Refining a minibinder against an Imm33 domain protein

A tyrosine on one strand of the target lies beneath the binder's third helix, its ring flanked by hydrophobic side chains and, farther out, by acidic ones. The target is an immunity protein Imm33 domain-containing protein from an uncultured Capnocytophaga species, and the binder is a helical protein of 73 residues. All structures and outcomes described here come from model predictions, and none from experiment.

Target sequence: MTNSICEAFHSAYVPIEENAPVICIGSLSEAPIYGSKITDWDENGEEFSIWYLTFGEEVAEETPEEVLTVTELLQQRPILSDFLHLEADFCFIIEADGSYDVFKDS

Starting binder: SRAERIRALRRRARRVFGGIVEEFLRGGEYEEALREARRAMDRFLRENPDLYQVVKQNYHYHVAMARRAARRR

Predicted complex (target, then binder):
Amino acid sequence: MTNSICEAFHSAYVPIEENAPVICIGSLSEAPIYGSKITDWDENGEEFSIWYLTFGEEVAEETPEEVLTVTELLQQRPILSDFLHLEADFCFIIEADGSYDVFKDS
Amino acid sequence: SRAERIRALRRRARRVFGGIVEEFLRGGEYEEALREARRAMDRFLRENPDLYQVVKQNYHYHVAMARRAARRR
């Protein structure tokens, strides 16, 4: 399975569960939206990846992380549905006007 | 607590990475800023191996914001 973002930026299409957690920082209504898919390892040494999303131009130091499910997130920001299927180590920026950039960082 | 450690790490990371980005925006060279940011990230990872995902997130975020600012000029 593929989508236009994964095809355009040469990413494998990664299915994502509706209840998968997403780490969100800032107010979901803000722009730009920065996303980074970060690889981590659990206590058993098993690899997993999780999206970190930052909303807004500037995020105050005291802004808490909030965990939302993919379903909750997409209800508020449906534009993200095209980006969350990117594989690990991809990042994206979505501007208020809907323009975007996608890149892979090491 | 873990939350308190993360907040403290974010505060310090914002000072360090933000300072590097500000110097670039004031007329510094982009490639030098990236090298400094990478060196700072490596230092943070050595100091906080159990919070490497938070360190990486802050590094990538600030570099991404610098990249965005550079393209908008």

That tyrosine is target Tyr34. Helix 3 of the binder crosses the strands around it, while arginines on helix 1 reach an acidic target loop. Each variant is built on the best design so far, called the template, and compared with it. Swaps always refer to the binder.

We begin with H60R/R67H on helix 3. His60 hydrogen-bonds to target Tyr34 through the backbone and to Asp105, while Arg67 pairs with target Asp101 and rests on Phe103. The pair is predicted to strengthen binding and becomes the template. Arg60 forms salt bridges with target Asp89 and Asp105 and adds hydrogen bonds to Ser36 and the Lys37 backbone, whereas His67 has no stable contact. Arginine's reach and charge plausibly suit this acidic patch, though the swaps are not tested separately.

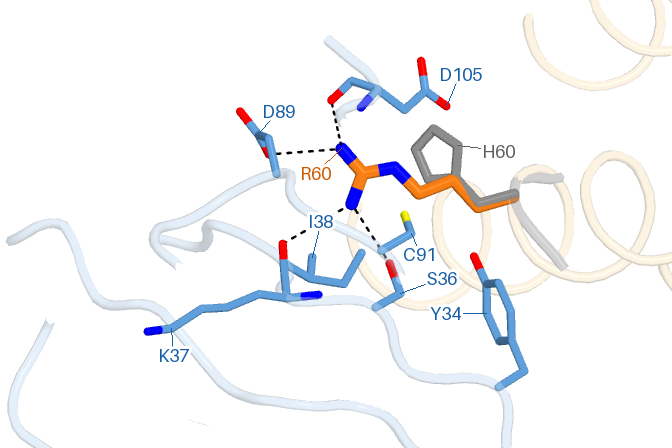
H60R near target Ser36, Asp89 and Asp105, with the old side chain gray, the new one orange and target residues blue. Here and below, any dashes link polar atoms that lie close in one sampled model; the description keeps to bonds found in a majority of the models.

In Q53K/A64Y, the outgoing Gln53 touches target Ile38, Asp40 and Tyr52, hydrogen-bonding to the aspartate, and Ala64 sits against target Tyr34. This variant underperforms in silico. Lys53 loses the hydrogen bond and the Ile38 contact. Tyr64 reaches target Ile93 and Phe103, but binder Met65 loses its packing, so the rigid ring may crowd its surroundings.

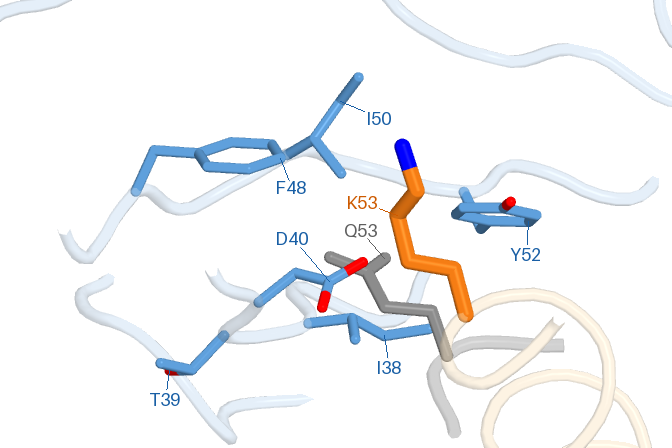
Q53K beside target Ile38, Asp40 and Tyr52.

R10M/R71Q replaces two salt-bridging residues: Arg10 on helix 1, paired with target Glu65, and Arg71 on helix 3, paired with target Asp101. The result is expected to be a weaker binder. Its position on the target is uncertain, so new contacts cannot be read, but neither neutral replacement can form a salt bridge.

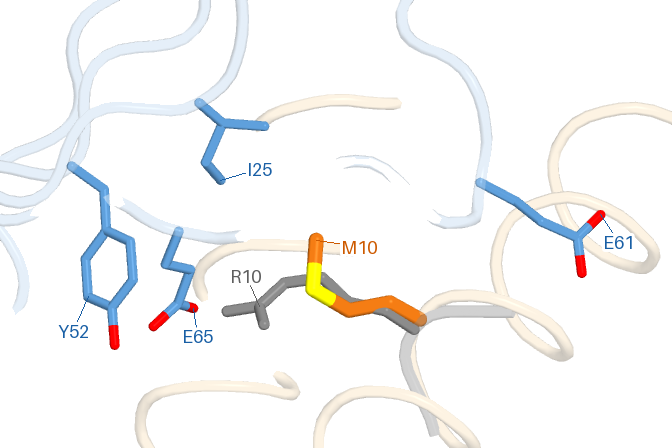
R10M, laid onto the template's pose, with target Glu61 and Glu65.

R10Y/R11A changes Arg10, the partner of target Glu65, along with Arg11, which lies against target Glu61. Together they are predicted to diminish binding. Tyr10 settles on target Val59, Ala11 makes no lasting contact, and binder Arg14 slips off Glu61. Removing two positive charges beside an acidic loop probably costs more than the new packing returns.

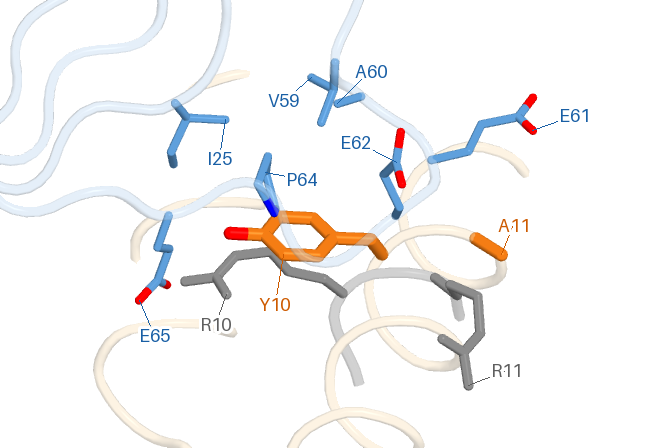
R10Y/R11A near target Val59, Glu61 and Glu65.

Next comes R11K/R68L. Arg11 touches target Glu61, and Arg68, on helix 3, packs against target Pro32 and Ile93 while pairing with Glu57 and Glu95. Binding is predicted to weaken sharply, and no reliable pose emerges. Lysine keeps the charge at 11, so the loss of two salt bridges at 68 is the likelier cause, though not a proven one.

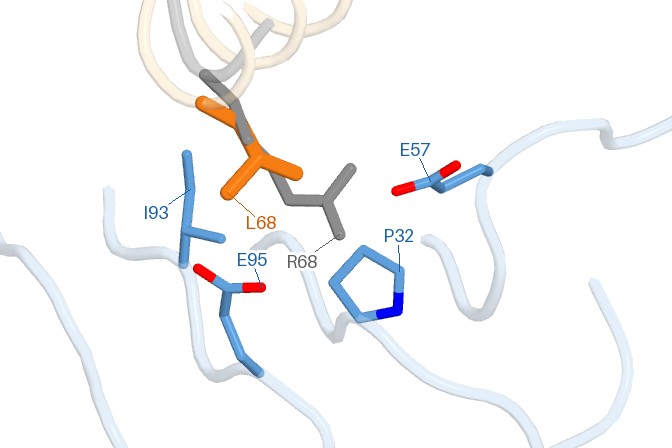
R68L among target Pro32, Glu57, Ile93 and Glu95.

R68F alters that same doubly salt-bridged arginine on its own. The swap is predicted to be deleterious. Phe68 packs widely, against target Tyr34, Phe92, Ile93, Asp101 and Phe103, but leaves both glutamates behind. Additional hydrophobic contact apparently cannot replace the charge pairing here.

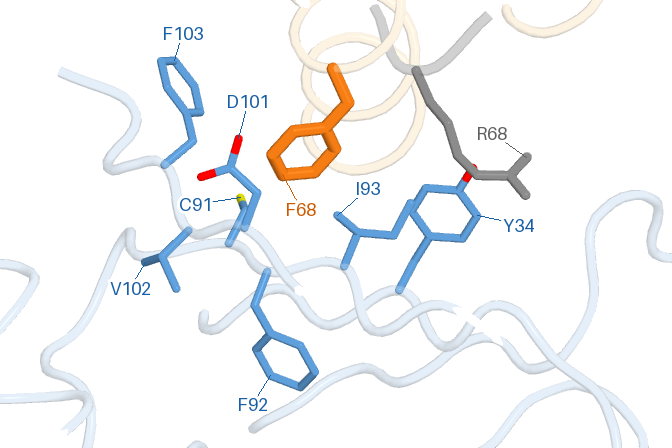
R68F with target Tyr34, Ile93 and Phe103.

Q53H/M65W puts rings in place of two flexible helix 3 residues: Gln53, hydrogen-bonded to target Asp40, and Met65, lying on target Tyr34 and Ile93. In silico, the variant underperforms the template. The model cannot place it with confidence, leaving open whether either ring is simply a poor fit.

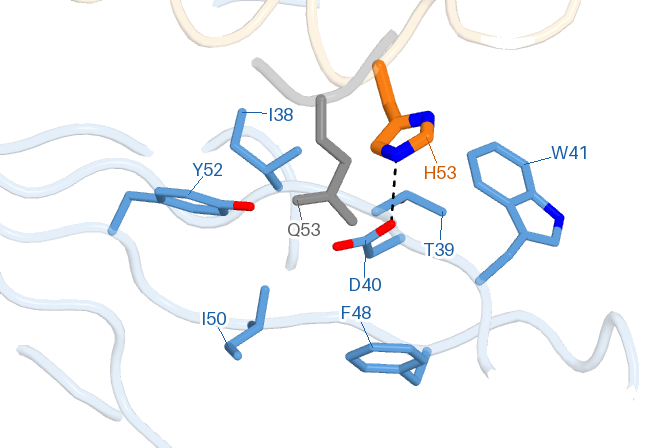
Q53H near target Ile38, Asp40 and Tyr52.

R10P changes only the helix 1 arginine that pairs with target Glu65. It is predicted to weaken binding, and the pose is uncertain. Proline removes the charge and also lacks the backbone NH that a helix needs, so either a lost contact or a distorted helix could be responsible.

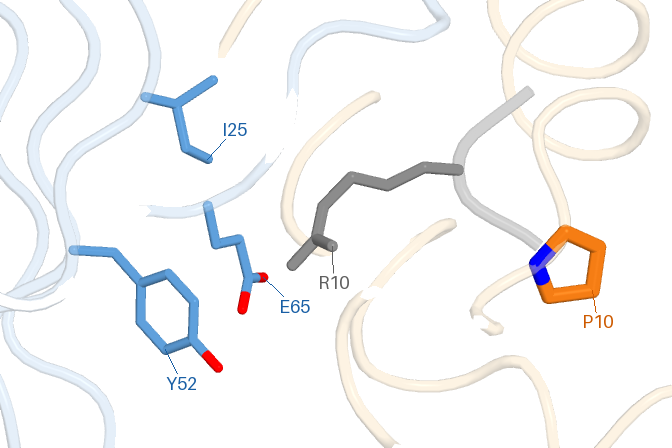
R10P, overlaid on the template's pose, with target Ile25, Tyr52 and Glu65.

Y30F/R60M combines Tyr30, a helix 2 residue with no regular target contact, and Arg60, which bridges target Asp89 and Asp105. This variant is expected to be a much stronger binder and is the new template. Phe30 also stays clear of the target, while Met60 packs against target Ser36, Ile38, Asp89 and Cys91. Binder Arg38 now forms a salt bridge with target Asp105, and binder Tyr59 hydrogen-bonds to it. Methionine may fill the site while these residues take over the polar work, but Phe30 could also contribute by changing how the binder's helices pack.

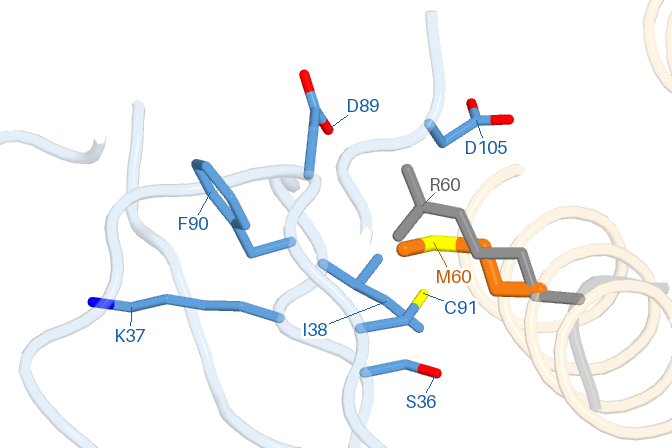
R60M beside target Ser36, Ile38, Asp89 and Cys91.

R10K/M60K introduces lysine at Arg10, still paired with target Glu65, and at Met60, nestled by target Ser36 and Cys91. The prediction is that binding diminishes greatly. Lys10 only packs against target Glu61. Lys60 makes backbone-related hydrogen bonds with target Tyr34 and Lys37, but has neither methionine's packing nor arginine's salt bridges, and binder Arg38 loses its bridge to target Asp105. Positive charge alone seems insufficient.

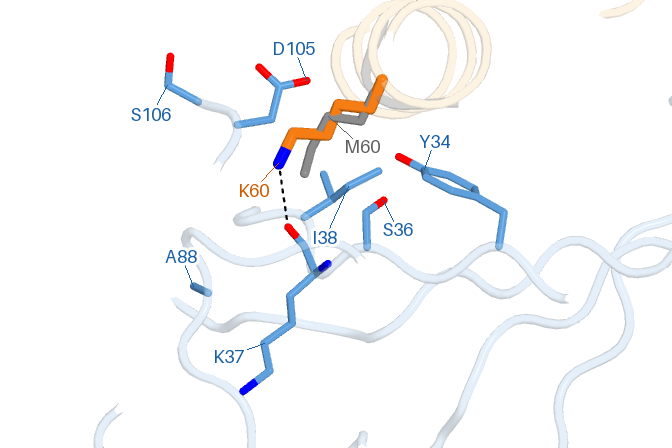
M60K near target Tyr34, Lys37 and Asp105.

In R14K/Y61A, Arg14 of helix 1 starts out touching target Glu61 and hydrogen-bonding to the Val59 backbone, while Tyr61 of helix 3 covers target Tyr34 and Thr54. The pair is predicted to be strongly deleterious. Lys14 keeps the Glu61 contact without the hydrogen bond, and Ala61 no longer holds on to the target. Losing the central ring probably leaves a gap, though the missing hydrogen bond may matter too.

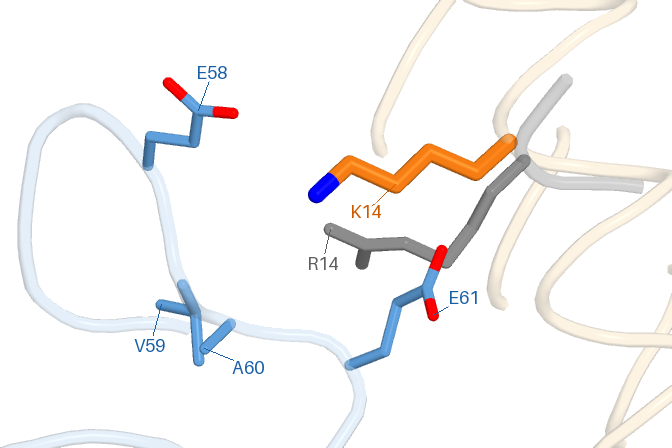
R14K alongside target Val59, Ala60 and Glu61.

Y52E/Y59A replaces two helix 3 tyrosines. Binder Tyr52 lies on target Trp41, and binder Tyr59 packs against and hydrogen-bonds to target Asp105. A much weaker binder is expected, with no dependable pose. Likely reasons are that alanine cannot supply Tyr59's hydrogen bond and that glutamate trades aromatic packing for a negative charge near target Asp40.

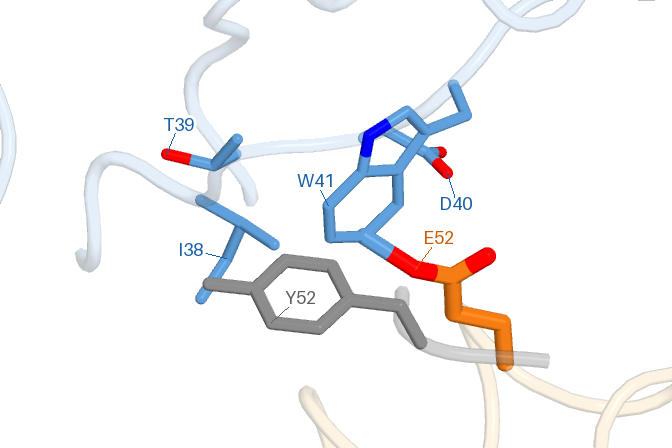
Y52E near target Asp40 and Trp41.

A64M lengthens Ala64, which in this template touches target Tyr34, Ile93 and Phe103. The swap is predicted to boost binding and is carried forward. Met64 retains those contacts and extends to target Gly35, Ser36 and Cys91, although binder Arg72 loses its salt bridge to target Glu95. As the only swap, it earns the credit. A flexible, unbranched chain can probably follow this shallow surface better than the tyrosine tried earlier, although that came with another swap.

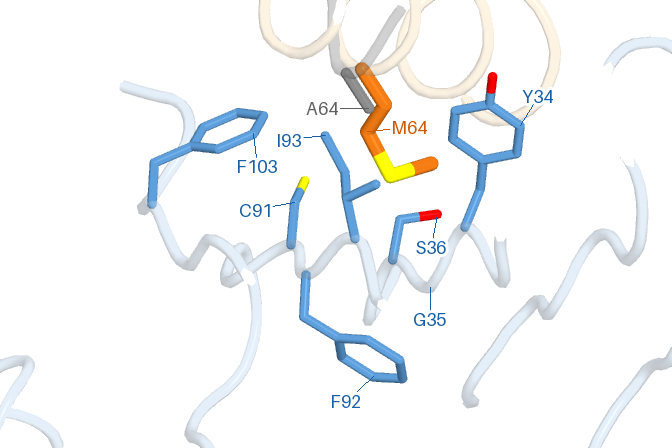
A64M among target Tyr34, Cys91, Ile93 and Phe103.

Y59R/R68W acts on Tyr59, hydrogen-bonded to target Asp105, and Arg68, which spans target Pro32, Tyr34 and Ile93 and pairs with Glu57 and Glu95. It underperforms by a wide margin in silico, and its placement is unresolved. Tryptophan, like leucine and phenylalanine, cannot form the salt bridges at 68, which fits the decline, but Arg59 may share the blame.

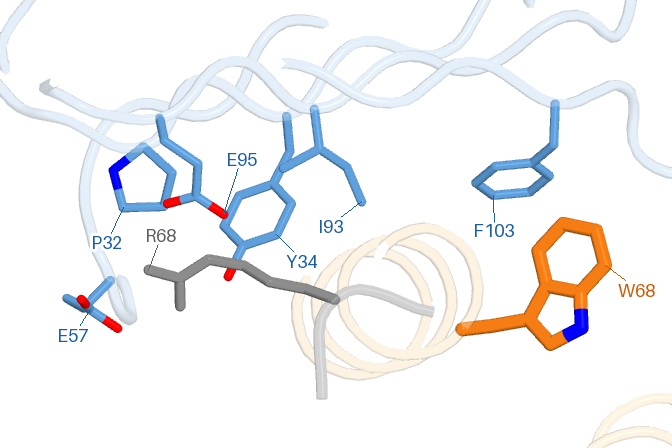
R68W, superposed on the template's pose, with target Pro32, Glu57, Ile93 and Glu95.

R14Y/M60R changes Arg14, which holds the backbone of target Val59 and touches Glu61, and Met60, now against target Ser36, Cys91 and Asp105. The variant outperforms the template in silico and replaces it. Tyr14 preserves both loop contacts and adds target Ala60. Arg60 restores the salt bridges to target Asp89 and Asp105 while also packing on Ser36 and Cys91. Both swaps plausibly help, but since methionine also featured in an improvement, these paired changes do not settle which residue is better at 60.

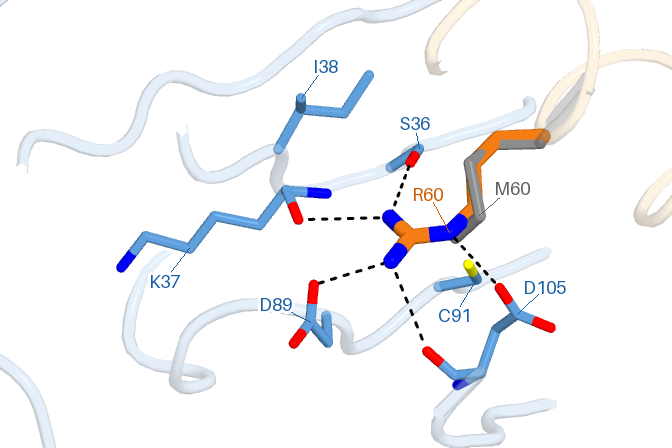
M60R with target Ser36, Asp89, Cys91 and Asp105.

R10H/K56F involves Arg10, now hydrogen-bonded to the backbone of target Glu61 and Thr63, and Lys56 on helix 3, which leans on target Ile38. The swaps are predicted to weaken binding severely, and the model finds no trustworthy arrangement. Histidine may be too short to reach the loop, and both swaps remove positive charge facing an acidic target.

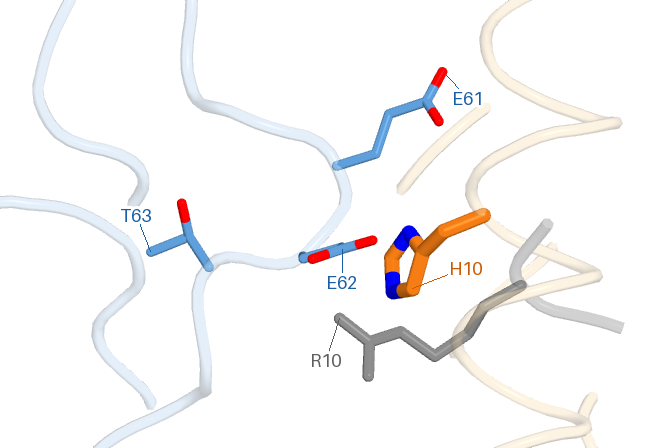
R10H near target Glu61, Glu62 and Thr63.

R60W replaces the arginine that ties together target Ser36, Lys37, Asp89 and Asp105. The swap is predicted to diminish binding. Trp60 packs on target Ser36, Cys91, Phe103 and Asp105 but makes no hydrogen bonds or salt bridges. Binder Lys56 picks up Asp105, yet binder Tyr59 and Val63 lose their contacts. Since nonpolar methionine is accepted here, the ring's bulk probably matters as well as the lost charge.

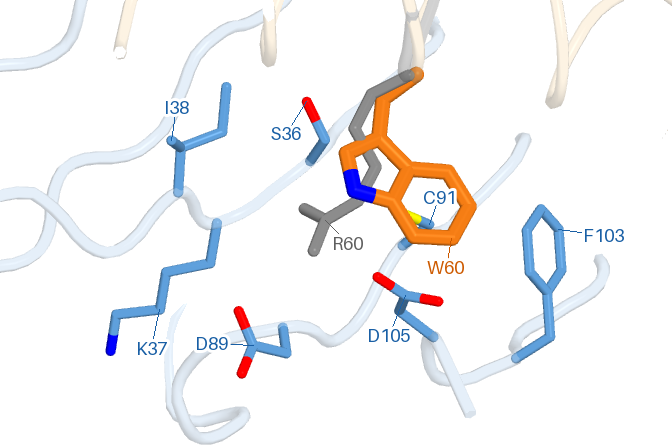
R60W beside target Ser36, Cys91, Phe103 and Asp105.

The best design overall is therefore the template formed by R14Y/M60R, which differs from the start by R14Y/Y30F/H60R/A64M/R67H. It is expected to be a much stronger binder than the starting design, and its interface is modelled with confidence.

Final binder: SRAERIRALRRRAYRVFGGIVEEFLRGGEFEEALREARRAMDRFLRENPDLYQVVKQNYRYHVMMAHRAARRR

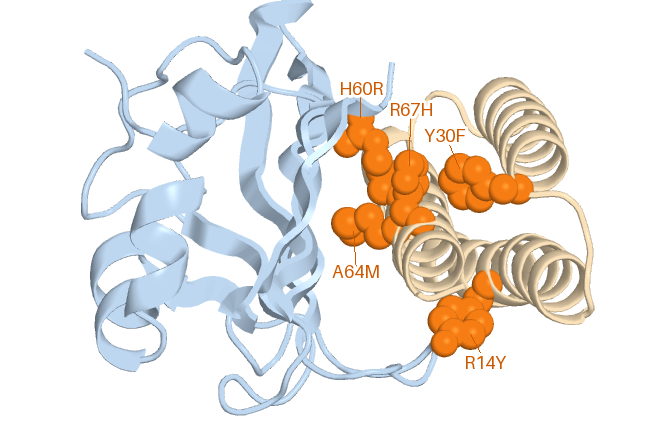
The final complex, with the target pale blue, the binder pale orange and side chains that differ from the start as orange spheres.

For this target, the predictions favor a helix with a hydrophobic center and polar anchors around it. At the center, they favor flexible Met64 over target Tyr34, Cys91, Ile93 and Phe103, with binder Tyr61 and Met65 alongside. Position 60 suits a long, flexible side chain, either arginine bridging target Asp89 and Asp105 or methionine with neighbors tending to Asp105. The clearest requirement for charge is Arg68, paired with target Glu57 and Glu95.

Evidence for the other anchors comes mostly from paired swaps. It favors keeping binder Tyr52 on target Trp41, Gln53 near target Asp40, Tyr59 on target Asp105 and Arg71 on target Asp101. On helix 1, it favors arginine at 10 and a residue at 14, tyrosine or arginine, that can hydrogen-bond to the target Val59 backbone. The predictions argue against hydrophobic replacements at 68, tryptophan at 60, proline at 10, shrinking the interface tyrosines, and assuming that lysine can stand in for arginine.